Scientist: The target is a DUF2203 family protein from a Chloroflexota bacterium: MRLDPHRGKTCHQRVSQSPARCCSVHPASLLLYRCAVQRLRTYTVEEANAELPRVKRIVAQIAQLSALLPELEDQARIAEYESKRDGATAEQRERYQQARDAASGAEHERLKAIVTLNGLGIQLKGALEGLIDFPSNRDGEAIELCWKLGEEKVAHWHRVGEGYAGRKRL

The starting nanobody, numbered sequentially, is: QVQLVESGGGLVQAGGSLRLSCAASGITSILDDMAWYRQDPGKQRALVARIDLDGSTYYDDSVKGRFTISRDNAKNTVHLQMNSLKPEDTAVYYCNADRDKLLRLYWGQGTQVTVSS

Computed backbone of the complex, before any changes:
């Protein structure tokens, strides 16, 4: 899979113009091709709610992994210290290897989930709280539809830059 | 490797103040958002305050008007001024920072704040 973390000015310009510039075509990456030819740069309320079952799972995974990573990093640091002491056992060295691999794996899975979310044109605004914004338009003004993990539906919006604190009921 | 180091925690009487500081080292570029979270035993970390790169701030309702988050981008440092402290503010406080729009999250090891009545 070819990851394209390119979320900068070129991707924004491509959304307003021709599709497909942010992604490369690859035989094993047909999902990435769909993301590159997306019109989902902006969402209506109905489109956001239609995507929400899939998006909920992705956001929940990001929140869970984001909460887990500091615990895994702490375990790896402790295990590293124990593995490097004089008299450390083979079991202690193996525990360090396993703890490091667990932290690395969780970090990788979290990054993949965020990349998937960004490929849908959805902005993560709070990893642990599961806060996301769907870019949208309201009466000619660019706005963001606001959703937070635990909410049943997309039911709030805010102006660009106002964030969760400025959100209003739809 | 990026490391976040918190300081300024401790024991304080209700109504008192503390100032938490967090310094980032091992950074080759400026951090995006910086934040403070707090955690009660057995619960997930909860956002207390966040400050973005442009200086915009967000506060949990329970701390609005009492806490002030600030950052010094030249030093990659974030602070939390905690005034009018209450016993319910007792928690481990964690510094958090991100790069690349939350693709990379960094955490400090936490600093204990204890507010006695």
């Amino acid at each position: 899979m070819r990851l394209d973390p390119h979320r900068g000015k070129t991707c924004h310009q491509r959304v307003s113009q021709s599709p497909a510039r942010c992604c490369s075509v690859h035989p094993a990456s047909l999902l990435l091709y769909r993301c590159a030819v997306q019109r989902l740069r902006t969402y209506t309320v109905e489109e956001a709610n239609a995507e929400l079952p899939r998006v909920k799972r992705i956001v929940a995974q990001i929140a869970q992994l984001s909460a887990l990573l500091p615990e895994l990093e702490d375990q790896a640091r402790i295990a590293e210290y124990e593995s490097k002491r004089d008299g450390a056992t083979a079991e202690q060295r193996e525990r360090y290897q396993q703890a490091r691999d667990a932290a690395s794996g969780a970090e990788h899975e979290r990054l993949k989930a965020i990349v998937t979310l960004n490929g849908l044109g959805i902005q993560l605004k709070g990893a642990l709280e599961g806060l996301i914004d769907f870019p949208s338009n309201r009466d000619g003004e660019a706005i963001e539809l606001c959703w937070k993990l635990g909410e049943e539906k997309v039911a709030h919006w805010h102006r660009v830059g106002e964030g969760y604190a400025g959100r209003k009921r739809l | 490797q990026v490391q976040l180091v918190e300081s300024g925690g401790g024991l304080v009487q209700a109504g008192g103040s503390l100032r938490l500081s967090c310094a980032a080292s091992g950074i080759t570029s400026i951090l995006d958002d910086m934040a403070w979270y707090r955690q009660d035993p057995g619960k997930q970390r909860a956002l207390v305050a966040r400050i973005d790169l442009d200086g915009s701030t967000y506060y949990d309702d329970s701390v609005k008007g009492r806490f002030t988050i600030s950052r010094d981008n030249a030093k990659n440092t974030v602070h939390l001024q905690m005034n009018s402290l209450k016993p319910e503010d007792t928690a481990v406080y964690y510094c958090n920072a991100d790069r690349d729009k939350l693709l990379r999250l960094y955490w400090g090891q936490g600093t204990q704040v204890t507010v006695s009545s």

All structures and binding effects here are computed and would need experimental confirmation.

What do Arg50 to Pro, Leu102 to Val and Leu103 to Gly do to the nanobody?

Colleague: Arg50, in CDR2, forms a salt bridge with target Glu129. Both CDR3 leucines hydrogen-bond through their backbones to target Arg110; Leu102 rests against the target's Leu124 and Lys125, and Leu103 against its Leu111 and Ile114. The predicted effect is strongly negative, with no reliable binding pose. Losing a charge pair and hydrophobic bulk may both matter. The starting design remains the reference.

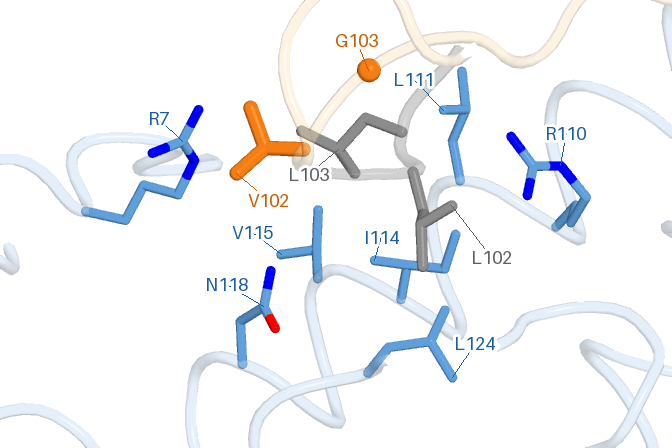
Leu102 to Val and Leu103 to Gly near target Arg110, Leu111 and Ile114, with old side chains gray, new ones orange and target residues blue. Only one of the repeated predictions is pictured each time, with dashes for its possible hydrogen bonds; the discussion ignores those that don't recur across predictions.

Scientist: And Leu103 to Asp with Arg104 to Ile?

Colleague: Leu103 covers a hydrophobic helix patch, while Arg104 only grazes target Arg110. The pair is predicted to destabilize the complex severely. Burying aspartate's charge there is probably costly.

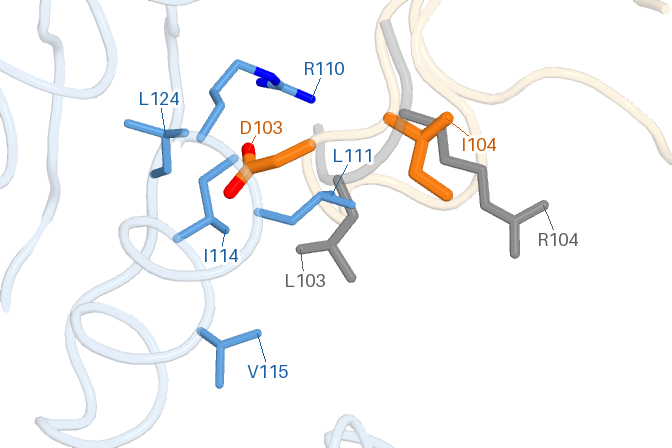
Leu103 to Asp and Arg104 to Ile near target Arg110, Leu111 and Ile114.

Scientist: What about Leu102 to Ser and Leu105 to Phe?

Colleague: Leu102 meets the target's Leu124–Lys125 strand, and Leu105, also in CDR3, lies against target Arg110. These edits are predicted to weaken binding greatly. Serine may be too short, or phenylalanine too bulky.

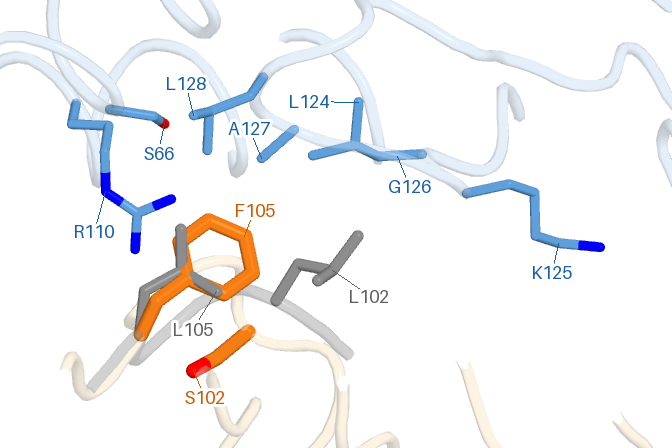
Leu102 to Ser and Leu105 to Phe near target Arg110, Leu124 and Lys125.

Scientist: How do Tyr58 to Ile, Leu102 to Gln and Leu105 to Ile fare?

Colleague: Tyr58, in CDR2, brushes target Ala165; the leucines sit as before. The predicted effect is positive, and this becomes the reference. The pose shifts, with Ile58 meeting target Tyr164 and Ile105 still against target Arg110. Gln102 keeps leucine's contacts and adds target Gly126 and Ala127, hydrogen-bonding to the latter's backbone. Its amide plausibly suits that exposed backbone, though no edit can be credited alone.

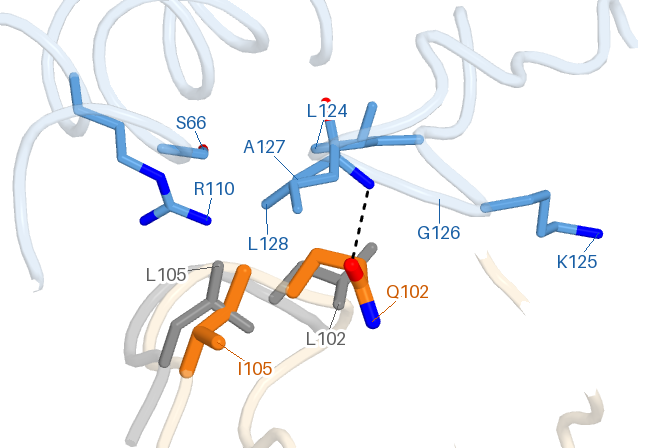
Leu102 to Gln and Leu105 to Ile near target Arg110 and Leu124 through Leu128.

Scientist: Then Arg50 to Trp, Gln102 to Asp and Leu103 to Trp?

Colleague: These residues hold the target's Glu129, Ala127 and Leu111–Ile114 patch, respectively. Replacing them is predicted to destabilize the complex badly, so the reference stays. Tryptophan cannot form a salt bridge, and aspartate lacks glutamine's reach and side-chain hydrogen-bond donor, which may contribute.

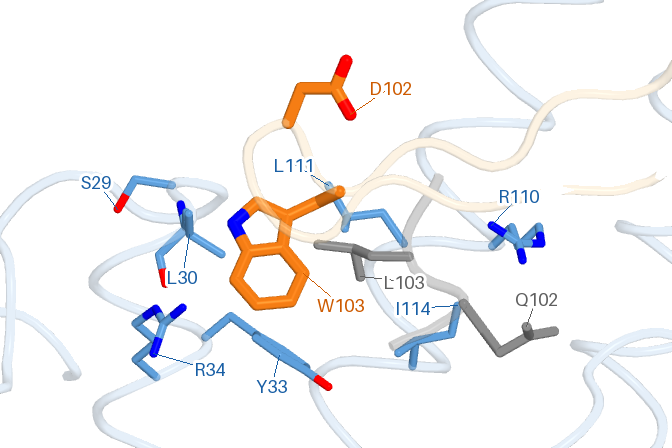
Gln102 to Asp and Leu103 to Trp near target Tyr33, Arg110 and Ile114.

Scientist: What happens with Arg50 to Ile and Thr57 to Val?

Colleague: Arg50 pairs with target Glu129, while Thr57, in CDR2, skims target Ala165. The predicted effect is sharply negative. Valine is close to threonine in shape, so the missing salt bridge is the likelier cause.

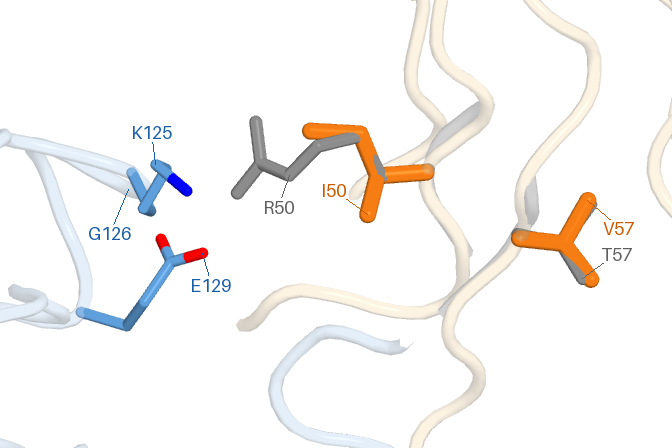
Arg50 to Ile and Thr57 to Val near target Lys125 and Glu129.

Scientist: Take Arg50 to Pro, Thr57 to Ile and Leu103 to Trp.

Colleague: Thr57 is peripheral; the others provide the salt bridge and helix packing. This round is predicted to weaken binding considerably. Proline may distort the nanobody's strand, and tryptophan may crowd the target's helix.

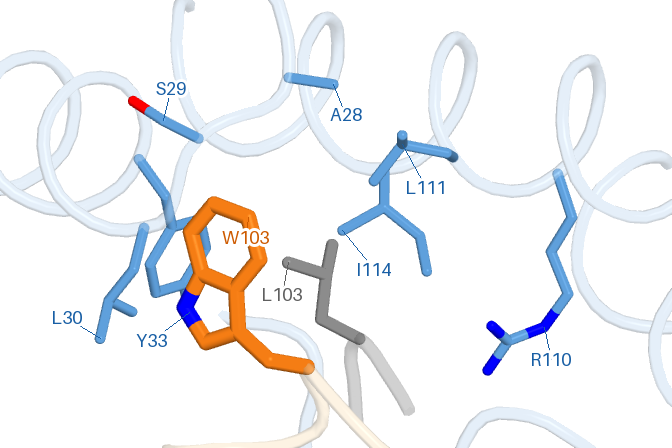
Leu103 to Trp near target Tyr33, Leu111 and Ile114.

Scientist: And Asp100 to Trp with Ile105 to Arg?

Colleague: Asp100, in CDR3, has no consistent target partner, while Ile105 leans on target Arg110. The predicted effect is heavily negative. Neighboring arginines could repel, and tryptophan could disturb the loop.

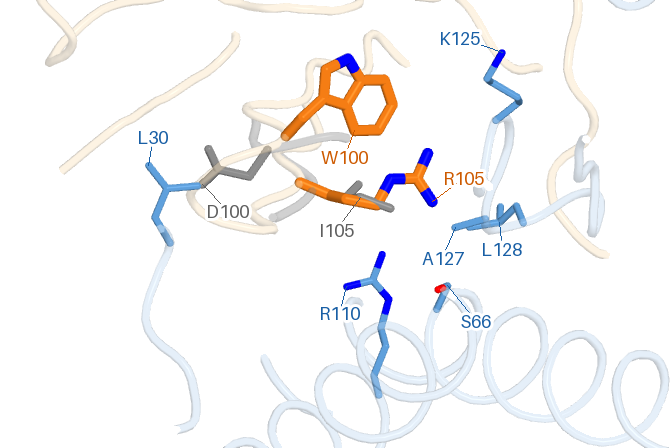
Asp100 to Trp and Ile105 to Arg near target Leu30 and Arg110.

Scientist: What of Arg50 to Tyr, Lys101 to Gln and Leu103 to Gln?

Colleague: Lys101, in CDR3, grazes target Leu124, while Arg50 and Leu103 engage the target's glutamate and helix. The trio is predicted to destabilize the complex greatly. Tyrosine lacks the positive charge, and glutamine's amide probably suits the hydrophobic patch poorly.

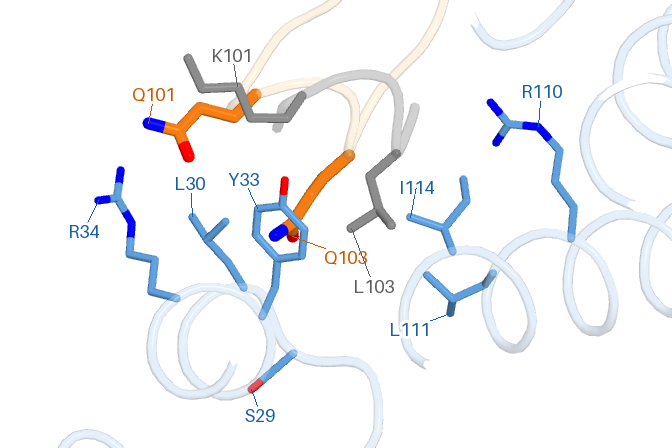
Lys101 to Gln and Leu103 to Gln near target Arg110, Leu111 and Ile114.

Scientist: How about Asp100 to Ile, Gln102 to Thr and Leu103 to Glu?

Colleague: Asp100 makes no lasting contact, Gln102 reaches target Ala127, and Leu103 covers target Leu111 and Ile114. The predicted effect is again strongly negative. Threonine may fall short of the target's backbone, while glutamate puts charge against nonpolar side chains.

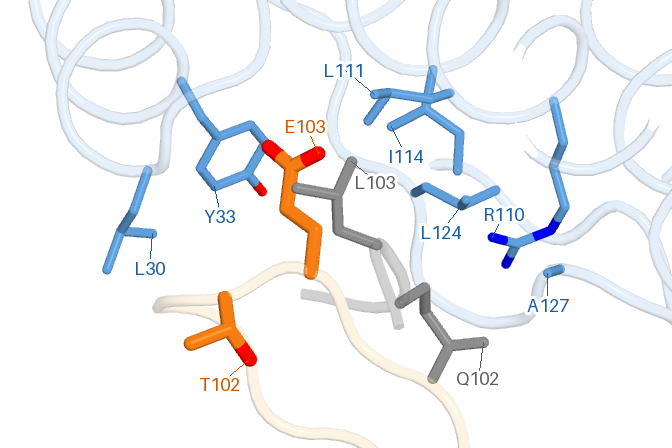
Gln102 to Thr and Leu103 to Glu near target Leu111, Ile114 and Ala127.

Scientist: Consider Thr57 to Tyr, Ile58 to Leu and Leu103 to Glu.

Colleague: Their respective target neighbors are Ala165, Tyr164 and the helix patch. Together the edits are predicted to weaken binding severely. Glutamate is a suspect again, but it never appears alone.

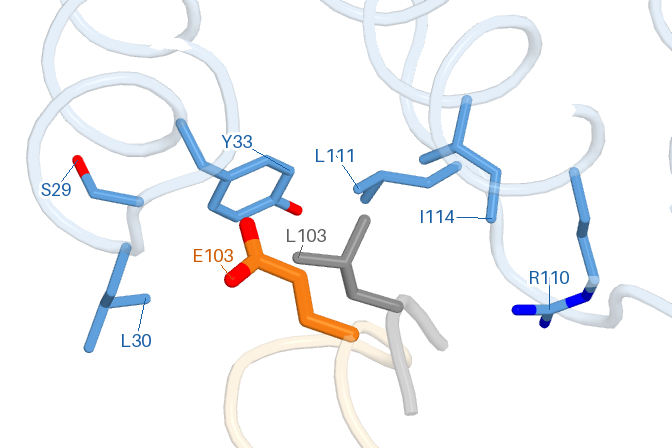
Leu103 to Glu near target Arg110, Leu111 and Ile114.

Scientist: What do Asp33 to Phe and Arg50 to Asn do?

Colleague: Asp33, in CDR1, lightly touches target Lys125, and Arg50 bridges to target Glu129. The predicted effect is large and negative. Asparagine is short and neutral, so polarity alone may not replace arginine.

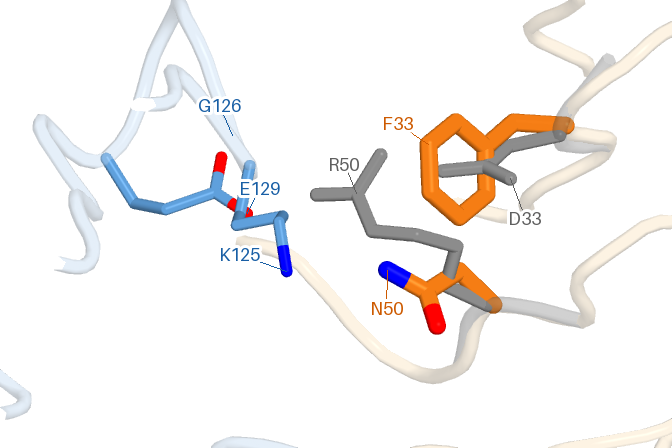
Asp33 to Phe and Arg50 to Asn near target Lys125 and Glu129.

Scientist: And Asp100 to Tyr with Leu103 to Phe?

Colleague: Of these, only Leu103 steadily contacts the target, at its helix. The pair is predicted to destabilize the complex substantially. Phenylalanine is hydrophobic too, so shape may matter, unless losing Asp100 is responsible.

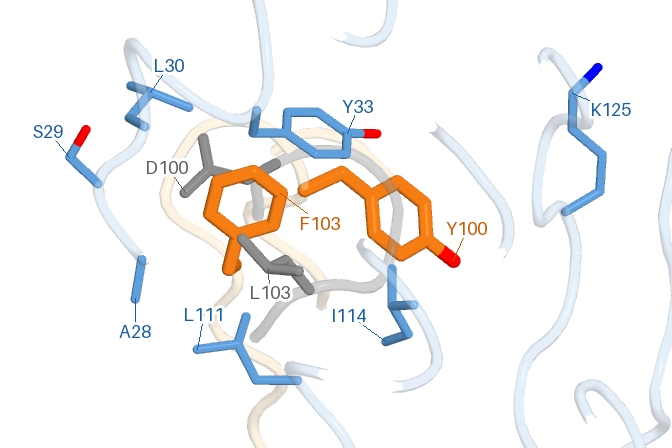
Asp100 to Tyr and Leu103 to Phe near target Leu111, Ile114 and Lys125.

Scientist: What about Arg50 to Leu, Ile58 to Ser and Asp100 to Phe?

Colleague: Arg50 holds target Glu129, Ile58 meets target Tyr164, and Asp100 has no regular partner. This combination is predicted to weaken binding markedly, perhaps by sacrificing both charge pairing and packing.

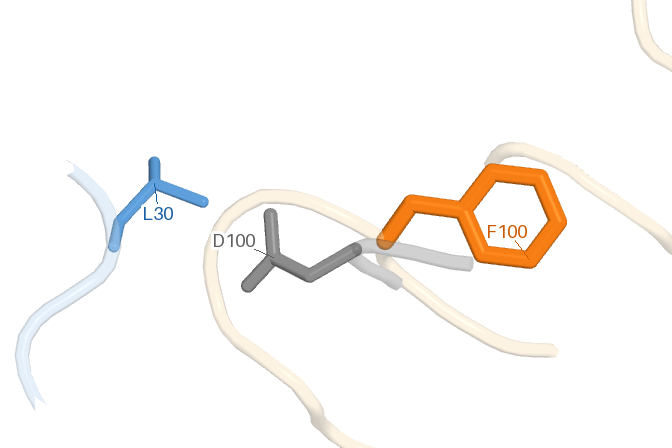
Asp100 to Phe near target Leu30.

Scientist: How do Asp33 to Ser and Arg50 to Gly fare?

Colleague: They replace the residues facing target Lys125 and Glu129. The predicted effect is strongly negative, plausibly because both complementary charges disappear. The round-four design remains the reference.

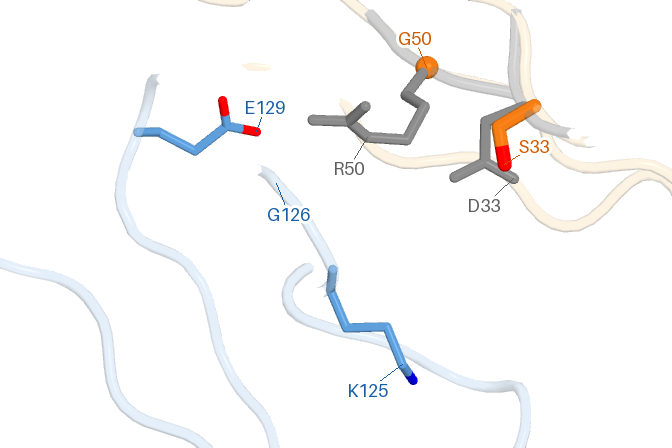
Asp33 to Ser and Arg50 to Gly near target Lys125 and Glu129.

Scientist: And Ser56 to Leu with Ile58 to Met?

Colleague: Ser56, in CDR2, skims target Gly161, and Ile58 rests on target Tyr164. The pair is predicted to strengthen binding greatly and becomes the reference. Leu56 now lies against target Glu162, while Met58 keeps Tyr164 and adds target Leu131. The longer nonpolar side chains probably bury more surface, though their separate shares are unknown.

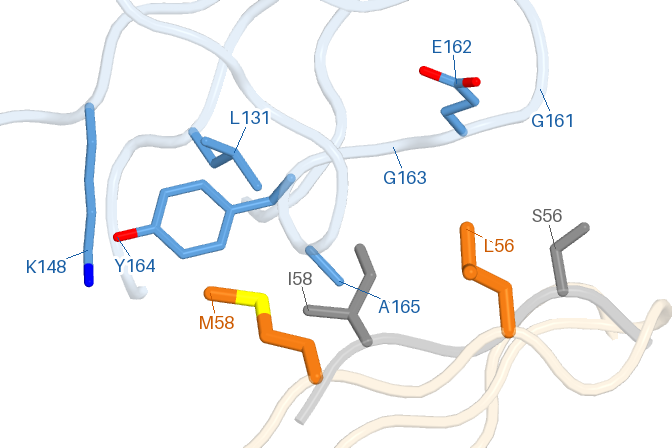
Ser56 to Leu and Ile58 to Met near target Leu131, Glu162 and Tyr164.

Scientist: Which design is best overall?

Colleague: That one, carrying Leu56, Met58, Gln102 and Ile105. It is predicted to bind far better than the start, with moderate confidence in the interface: QVQLVESGGGLVQAGGSLRLSCAASGITSILDDMAWYRQDPGKQRALVARIDLDGLTMYDDSVKGRFTISRDNAKNTVHLQMNSLKPEDTAVYYCNADRDKQLRIYWGQGTQVTVSS

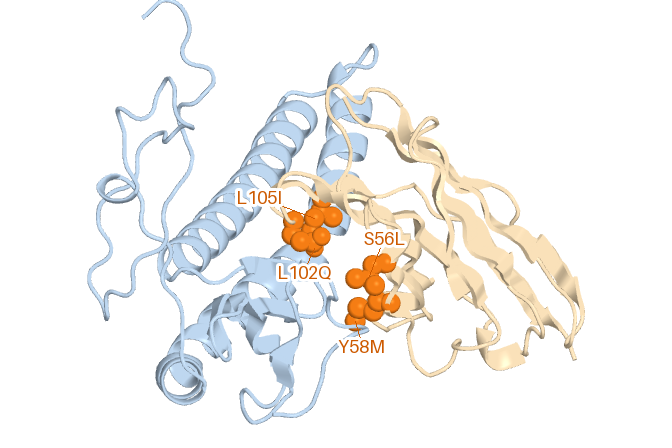
The final complex, with the target pale blue, the nanobody pale orange and changed side chains as orange spheres.

Scientist: So what does this target want from a binder?

Colleague: The predictions favor Arg50 opposite target Glu129, and Leu103 against target Leu111 and Ile114. They also favor glutamine at 102 reaching the target's Ala127 backbone, an aliphatic residue at 105 beside target Arg110, and long nonpolar side chains at 56 and 58. The unedited framework contributes too: Tyr37 hydrogen-bonds to target Glu129, while Tyr37, Arg45 and Trp107 together cover target Pro70 and Leu128.

They disfavor replacing Arg50 or Leu103, short side chains at 102, and bulky hydrophobic ones at 100, where contacts offer no explanation. Those warnings are inferences, since edits always come in groups and none of the weaker variants yields a trustworthy pose.